The target was bacterial phosphinothricin acetyltransferase: MLIKKLLPEHWESVKKIYELGIATGLATFETQVPDWNNWDEKHLPFGRLVCIIDERVAGWVAISSVSSRDVYKGIAEISIYIHPSFKGLGIGFVLLNNVISESEENGIWTLQAGIFEENKSSYRLHEKAGFRKVGYRENLGQVNNQWHNIILFERRSKLVGFNLI

The starting binder was a nanobody: QVQLQESGGGLVQAGGSLRLSCAVSGIEKIPRFLYWYRQAPGKQRELVAIINYEGVAEYADSAKGRFTISRDNTKNTVYLQMDNLKPEDTAVYYCNANERDTEYWGQGTQVTVSS

Modelled complex:
């Protein structure tokens, strides 16, 4: 499998995978995929990756800022989606480890993820990648008339953000 | 020039064990990920195991509990310990590395499991 930068040429595949993720009702509170321009503006210009298997996009990962405050500039939230036909191939593990590395190279000292409690595979994936459960948020929001508890995960880099004090 | 060289394949009876090795040379940096794939006759190449730089591993369902991937970063070598081998494990086994959007493949090593 090959990990590449997510580029505009990948958008149709990324959009399809995102639509499939939304349709599960287990991945996000979003109900619609944005257009490319809105997606591009919302995500950091680094830490956006696709996984390629047999010339097909099998999954993607991207990160976004969590605050406009400069003191939190090194904190980002992860979004990761795997095409259902490519499950069980270790793609999430490879994407998550690659985005961790690229985020550190670009000055990110903390990655965060909010995971629906029902999404057991995402929970295991983040634990395996070294994320720590830092919170449990009761009935934080609803989608499709279902309220969801959110598990908050965080990974503090051991390489970045130690000499800024 | 990056080169991957597998070794340790051969003929083994069912229930037996083999240890595959793959040496990576000609690379400037230690690969972040090392992979084992296999291809049985008439089948597509399939992933067997992944290991990252820190030694954290991921396995295909067919390999879980029987196969163990490991790496030695001082030798740039990845290993696949295969235990309790079955005839369906008969395949050519390939190691793989990818860096900077480029994939590198070994020539493969034949594993044959007789009943």
């Amino acid at each position: 499998m090959l990990i590449k930068k997510l580029l505009p040429e990948h958008w149709e595949s990324v959009k399809k995978i995102y639509e499939l993720g939304i349709a599960t009702g287990l991945a996000t509170f979003e109900t619609q995929v944005p257009d490319w321009n809105n997606w591009d503006e919302k995500h950091l210009p680094f830490g956006r990756l696709v996984c390629i298997i047999d010339e097909r996009v099998a999954g993607w990962v991207a990160i976004s800022s969590v605050s406009s405050r400069d003191v939190y500039k090194g904190i980002a939230e992860i979004s990761i989606y795997i095409h259902p036909s490519f499950k069980g191939l270790g793609i999430g593990f490879v994407l998550l480890n690659n985005v961790i590395s690229e985020s550190e190279e670009n000055g990110i000292w903390t990655l965060q993820a909010g995971i629906f409690e029902e999404n057991k595979s995402s929970y295991r994936l983040h634990e395996k990648a070294g994320f720590r459960k830092v919170g449990y948020r009761e009935n934080l929001g609803q989608v499709n008339n279902q309220w969801h508890n959110i598990i908050l995960f965080e990974r503090r880099s051991k390489l970045v953000g130690f000499n800024l004090i | 020039q990056v080169q991957l060289q597998e070794s340790g394949g051969g003929l083994v009876q069912a229930g037996g064990s083999l240890r595959l090795s793959c040496a990576v040379s000609g690379i400037e940096k230690i690969p972040r990920f090392l992979y084992w794939y296999r291809q049985a006759p008439g089948k597509q190449r399939e992933l067997v195991a992944i290991i990252n730089y820190e030694g954290v591993a991921e396995y295909a369902d067919s390999a879980k509990g029987r196969f163990t991937i490991s790496r030695d970063n001082t030798k740039n070598t990845v290993y696949l310990q295969m235990d309790n081998l079955k005839p369906e494990d008969t395949a050519v086994y390939y190691c793989n590395a990818n860096e900077r959007d480029t994939e590198y493949w070994g020539q493969g090593t034949q594993v044959t499991v007789s009943s």

The site combined a helical surface (the target's Phe93, Val94, Asn97 and Lys128) with the beginning of the target chain, Met1 to Lys4. The nanobody's CDR1 and CDR2 loops faced the helices, while CDR3 lay along the N-terminal stretch. Numbering runs sequentially along each chain, with no antibody scheme applied. Nothing was measured in the lab: all structures and outcomes here were computed predictions.

Each variant was built on the best design so far, called the baseline, and compared with it.

## Variant 1: positions 56, 101 and 102

The binder received serine in place of Val56, threonine in place of Asp101 and serine in place of Thr102. Val56 had rested against the target's Phe93 and Lys128, Asp101 had met its Lys4, and Thr102 had grazed its Leu2. Once these replacements were in, predicted affinity was lower, and they were dropped. The binder could not be placed reliably, leaving the cause unclear.

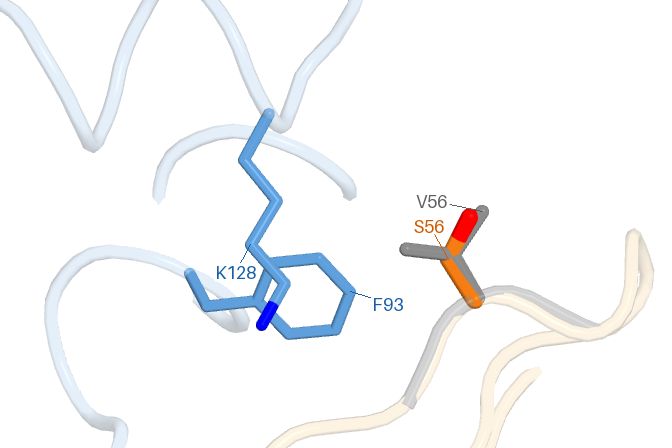
Serine (orange) in place of Val56 (gray), overlaid on the earlier pose beside target Phe93 and Lys128 (blue). The close-ups each come from a single predicted structure, whose polar contacts are dashed; the description keeps to bonds found in a majority of the models.

## Variant 2: position 33

Leucine went in place of Phe33, which had contacted target Phe93, Val94 and Asn97. The computed verdict was strongly beneficial, and this became the baseline.

Leu33 kept target Val94 and Asn97, and the binder's Arg32 gained a hydrogen bond to that asparagine, despite nearing the target's like-charged Arg155. Contacts with target Met1, Leu89 and Gly90 were lost elsewhere. A smaller hydrophobic side chain probably let CDR1 settle better against the helix.

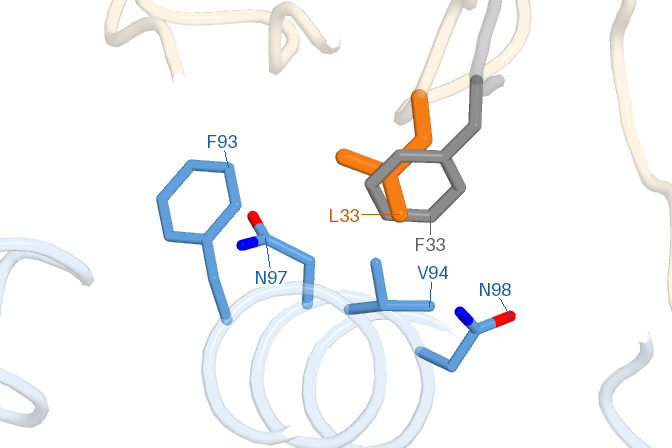
Leucine in place of Phe33, with target Phe93, Val94 and Asn97.

## Variant 3: positions 29, 32 and 58

Next came histidine in place of Lys29, phenylalanine in place of Arg32 and glutamine in place of Glu58. Lys29 had no lasting partner, Arg32 had bonded to target Asn97, and Glu58 had formed a salt bridge with target Lys128. The change seemed to hurt predicted binding badly and was discarded.

His29 stayed clear of the target, Phe32 touched target Asn97 without a hydrogen bond, and Gln58 traded the salt bridge for a hydrogen bond. Weaker polar pairing may have been responsible.

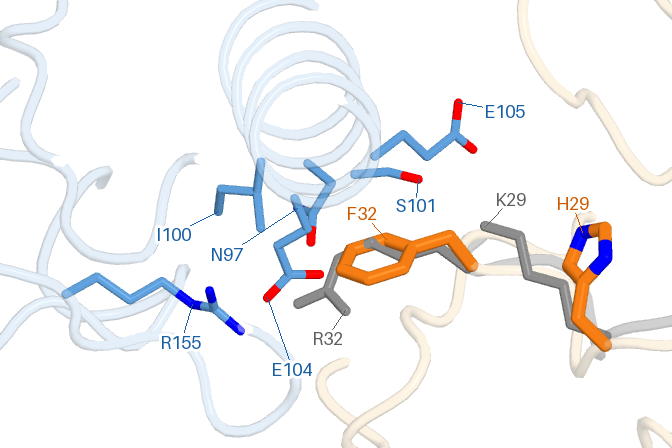
Phenylalanine in place of Arg32 and histidine in place of Lys29, with target Asn97, Ile100 and Ser101.

## Variant 4: positions 50, 98 and 100

This variant had threonine in place of Ile50, proline in place of Asn98 and lysine in place of Arg100. Ile50 had brushed target Phe93 and Val94, Asn98 had grazed target Met1, and Arg100 had paired with target Glu105. Against the baseline, the modelled outcome was a large loss, so none stayed.

Thr50 met target Phe93, but Pro98 and Lys100 held no stable contacts. The salt bridge was gone, and proline may have distorted CDR3.

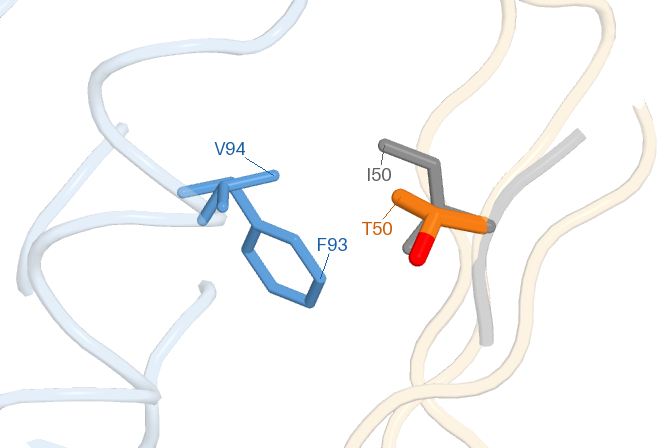
Threonine in place of Ile50, with target Phe93 and Val94.

## Variant 5: position 52

Phenylalanine went in place of Asn52, which had leaned on target Phe93 and hydrogen-bonded to target Asn97. Think of it as a major downgrade to predicted binding; it was not kept. No dependable binding arrangement emerged. The ring could not supply the hydrogen bond and was probably too bulky.

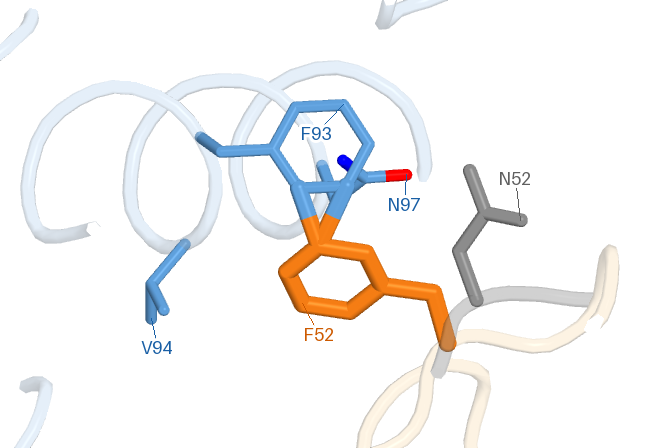
Phenylalanine in place of Asn52, with target Phe93, Val94 and Asn97.

## Variant 6: positions 32, 33 and 103

The replacements were leucine in place of Arg32, threonine in place of Leu33 and tryptophan in place of Glu103. The first two positions had both touched target Asn97, and Glu103 had lain against target Leu2. With all three in, expected affinity was far lower, and the baseline stood. The binder's placement became uncertain, plausibly because two adjacent helix contacts changed together.

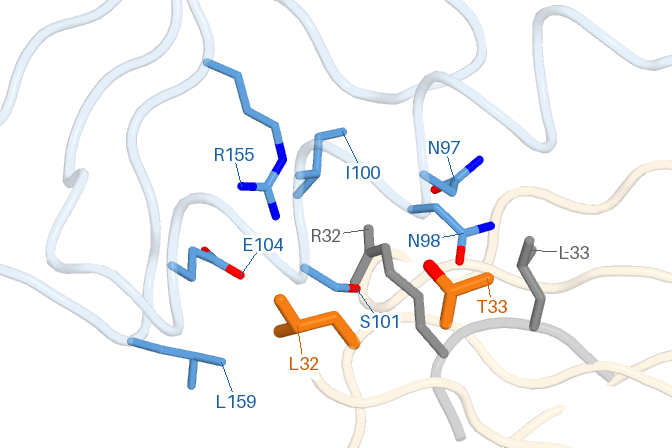
Leucine in place of Arg32 and threonine in place of Leu33, with target Asn97, Ile100 and Arg155.

## Variant 7: positions 35, 52 and 99

Valine went in place of Tyr35, tyrosine in place of Asn52 and asparagine in place of Glu99. Tyr35 had skimmed target Val94, Asn52 had bonded to target Asn97, and Glu99 had no regular partner. The predicted verdict was strongly detrimental, and the set was dropped. No convincing complex formed in the model. As in variant 5, a ring at position 52 was a likely culprit.

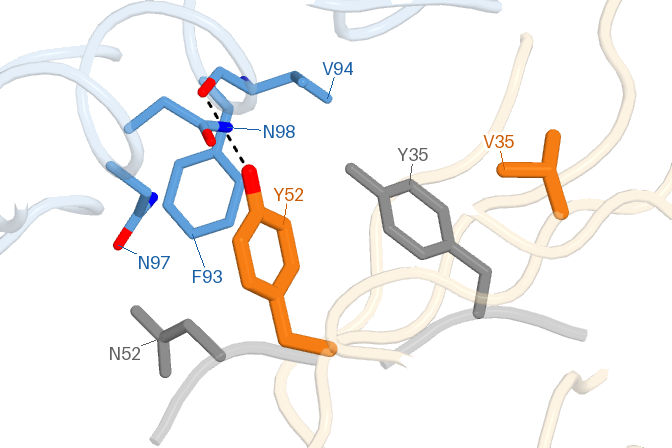
Tyrosine in place of Asn52 and valine in place of Tyr35, with target Phe93, Val94 and Asn97.

## Variant 8: positions 33, 35 and 57

The binder took glutamate in place of Leu33, methionine in place of Tyr35 and tyrosine in place of Ala57. Leu33 and, faintly, Tyr35 had touched target Val94, while Ala57's backbone had hydrogen-bonded to target Lys128. The combination appeared to hurt modelled binding severely and was set aside. The docking was unreliable, though a charge beside the target's hydrophobic Val94 would probably be costly.

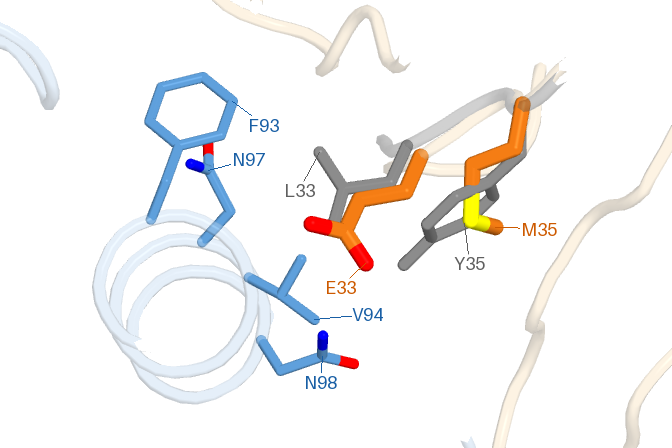
Glutamate in place of Leu33 and methionine in place of Tyr35, overlaid on the earlier pose with target Val94 and Asn97.

## Variant 9: positions 32, 98 and 99

Here threonine stood in place of Arg32, phenylalanine in place of Asn98 and histidine in place of Glu99. Arg32 had engaged target Asn97 and Ile100, Asn98 had just reached target Met1, and Glu99 had held nothing consistently. The computed result relative to the baseline was a heavy loss, and nothing carried forward. Without a trustworthy structure, losing Arg32's hydrogen bond was only one possible cause.

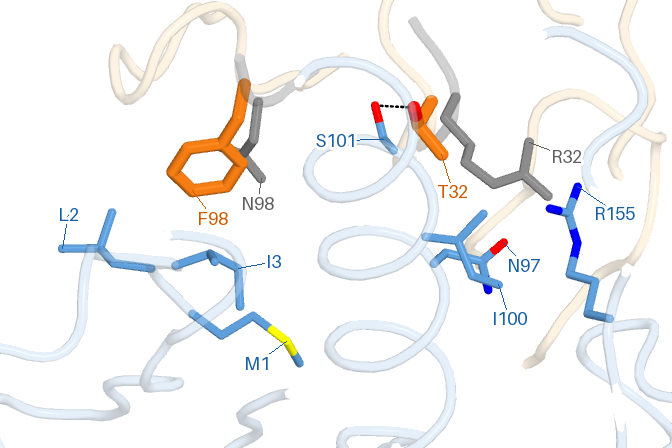
Threonine in place of Arg32 and phenylalanine in place of Asn98, with target Met1, Asn97 and Ile100.

## Variant 10: positions 58, 100 and 103

Tyrosine went in place of Glu58, leucine in place of Arg100 and glutamine in place of Glu103. Glu58 and Arg100 had formed salt bridges with target Lys128 and Glu105, respectively, and Glu103 had touched target Leu2. Think of the trio as an upgrade to predicted binding; it became the baseline.

Tyr58 lay against target Leu89, Gly90 and Phe93 and hydrogen-bonded to the backbone of target Gly88 and Gly90. Leu100 covered target Ile3 through Lys5, Gln103 bonded to target Met1's backbone, and the binder's Asp101 paired backbone to backbone with target Ile3. Together, the packing and backbone bonds apparently outweighed the lost salt bridges.

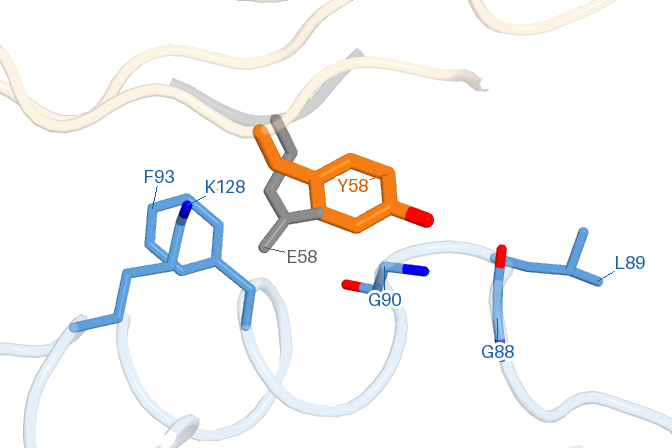
Tyrosine in place of Glu58, with target Gly88, Leu89, Gly90, Phe93 and Lys128.

## Variant 11: positions 31, 56 and 98

This variant carried phenylalanine in place of Pro31, alanine in place of Val56 and glutamine in place of Asn98. Pro31 had no persistent contact, Val56 had met target Phe93 and Lys128, and Asn98 had grazed target Met1. Once these were in, predicted affinity was higher, giving a new baseline.

Phe31 found no partner, Ala56 kept only target Phe93, and Gln98 reached target Leu2 and Ile3. Glutamine's extra length may have helped, but its effect was not isolated.

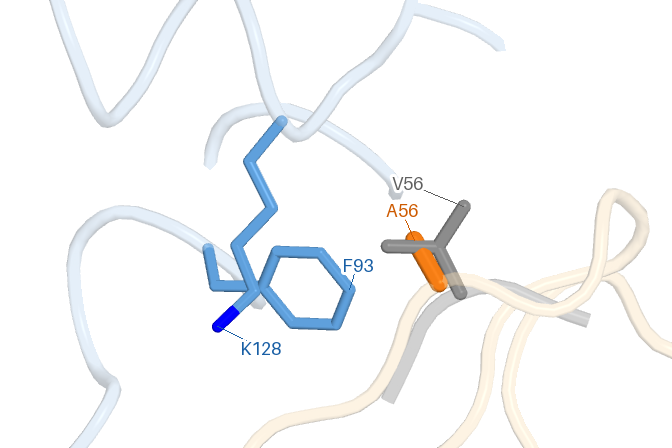
Alanine in place of Val56, with target Phe93 and Lys128.

## Variant 12: position 50

Valine went in place of Ile50, which by now rested on target Phe93. The computed verdict was essentially inconsequential, so isoleucine stayed. Val50 preserved the contact, suggesting that the extra carbon mattered little. Meanwhile, the binder's Gln98 exchanged target Leu2 and Ile3 for a hydrogen bond to target Met1's backbone.

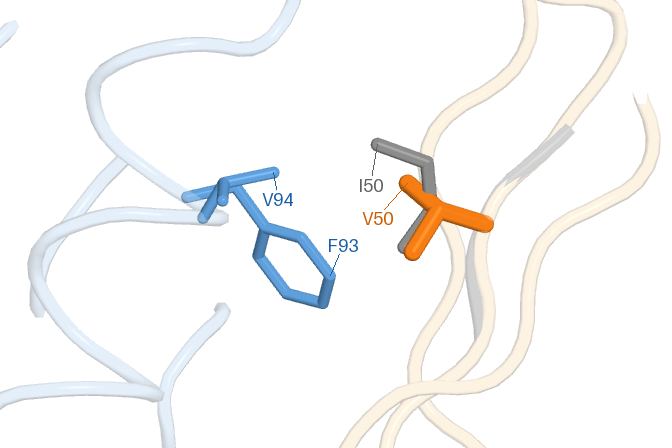
Valine in place of Ile50, with target Phe93 and Val94.

## Variant 13: positions 56, 58 and 98

The binder received tryptophan in place of Ala56, aspartate in place of Tyr58 and isoleucine in place of Gln98. On the target, these had touched Phe93, the Gly88 to Gly90 loop, and Leu2 and Ile3, respectively. The change seemed to hurt predicted binding greatly and was discarded.

Trp56 spread onto target Lys128 and Gly130, Asp58 formed a salt bridge with that lysine, and Ile98 shifted to target Met1. These contacts probably could not repay the lost hydrogen bonds of the binder's Tyr58, Ala57 and Arg32, even though Arg32 found new partners.

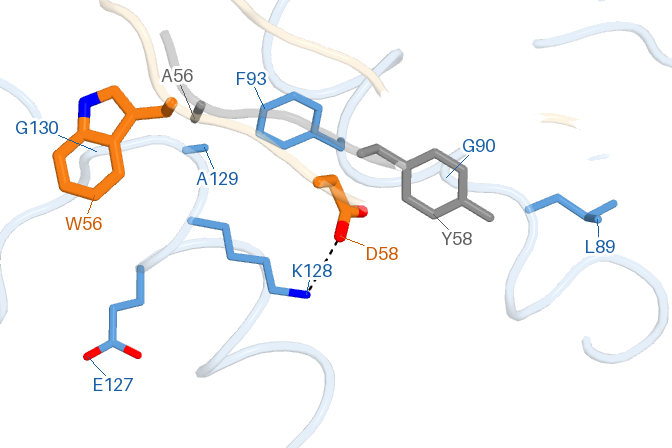
Aspartate in place of Tyr58 and tryptophan in place of Ala56, with target Phe93, Lys128 and Gly130.

## Variant 14: positions 32, 35 and 98

Tyrosine went in place of Arg32, methionine in place of Tyr35 and serine in place of Gln98. Their target partners had included Asn97, Val94 and Ile3, respectively. Compared with the baseline, the modelled outcome was a loss, and the set was dropped.

Tyr32 touched target Asn97 without bonding, Met35 only brushed target Val94, and Ser98 lost touch. CDR2 contacts also thinned, which a new salt bridge from binder Asp101 to target Lys4 apparently did not offset.

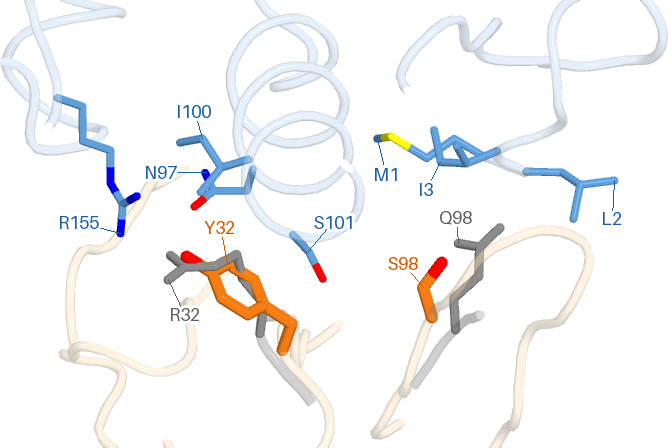
Tyrosine in place of Arg32 and serine in place of Gln98, with target Leu2, Ile3, Asn97 and Ser101.

## Variant 15: position 52

Arginine went in place of Asn52, which had contacted target Phe93 and hydrogen-bonded to target Asn97. Think of this as a steep downgrade to predicted binding; asparagine stayed.

Arg52 still touched target Asn97, but neither it nor binder Arg32 hydrogen-bonded there, and it sat near the target's positive Arg155. Binder Leu33 and Ala56 lost hydrophobic contacts too. Bulk and charge repulsion likely unsettled the patch.

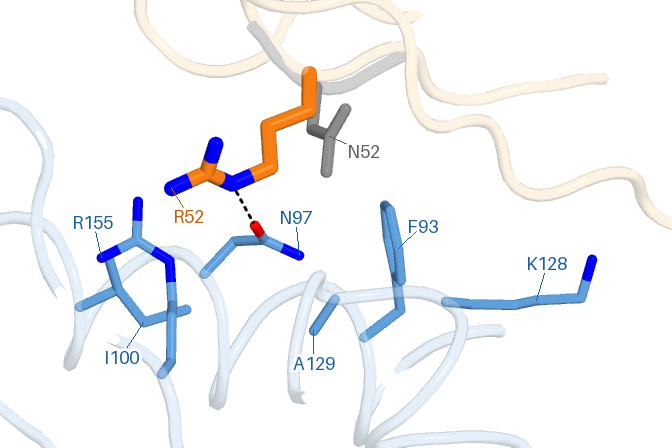
Arginine in place of Asn52, with target Phe93, Asn97 and Arg155.

## What this target wants

The best design was variant 11, which also carried the replacements from variants 2 and 10. It had a confidently modelled interface and was predicted to bind far better than the start.

Its sequence was: QVQLQESGGGLVQAGGSLRLSCAVSGIEKIFRLLYWYRQAPGKQRELVAIINYEGAAYYADSAKGRFTISRDNTKNTVYLQMDNLKPEDTAVYYCNAQELDTQYWGQGTQVTVSS

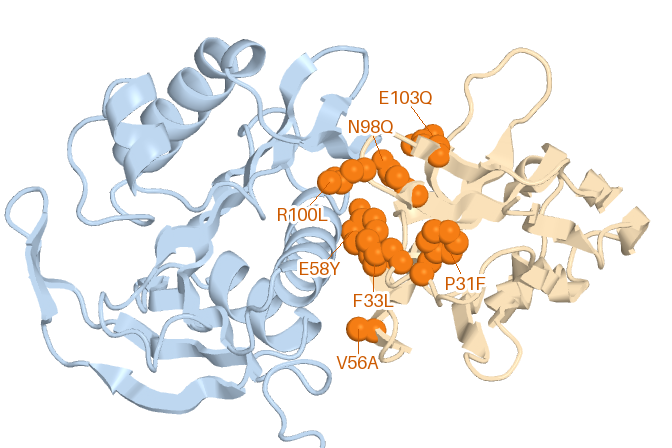
The final complex, with the target pale blue, the binder pale orange and side chains differing from the start as orange spheres.

Against the target's Phe93, Val94 and Asn97, the predictions favored compact side chains. The clearest evidence, from single replacements, supported leucine at binder position 33, asparagine at 52, and either isoleucine or valine at 50. Binder Arg32 also bonded to target Asn97, and every variant lacking it fared worse, though each had other changes.

Around that core, the predictions favored packing and hydrogen bonds to the target's backbone. That meant binder Tyr58 at the glycine-containing loop, a small Ala56 nearby, and Gln98, Leu100 and Gln103 along the target's N-terminal strand. These arrived in groups, so their individual contributions remained uncertain.

The predictions argued most directly against large side chains at binder position 52 and phenylalanine at 33, and more tentatively against polar residues at 33 or giving up Tyr58 for a salt bridge.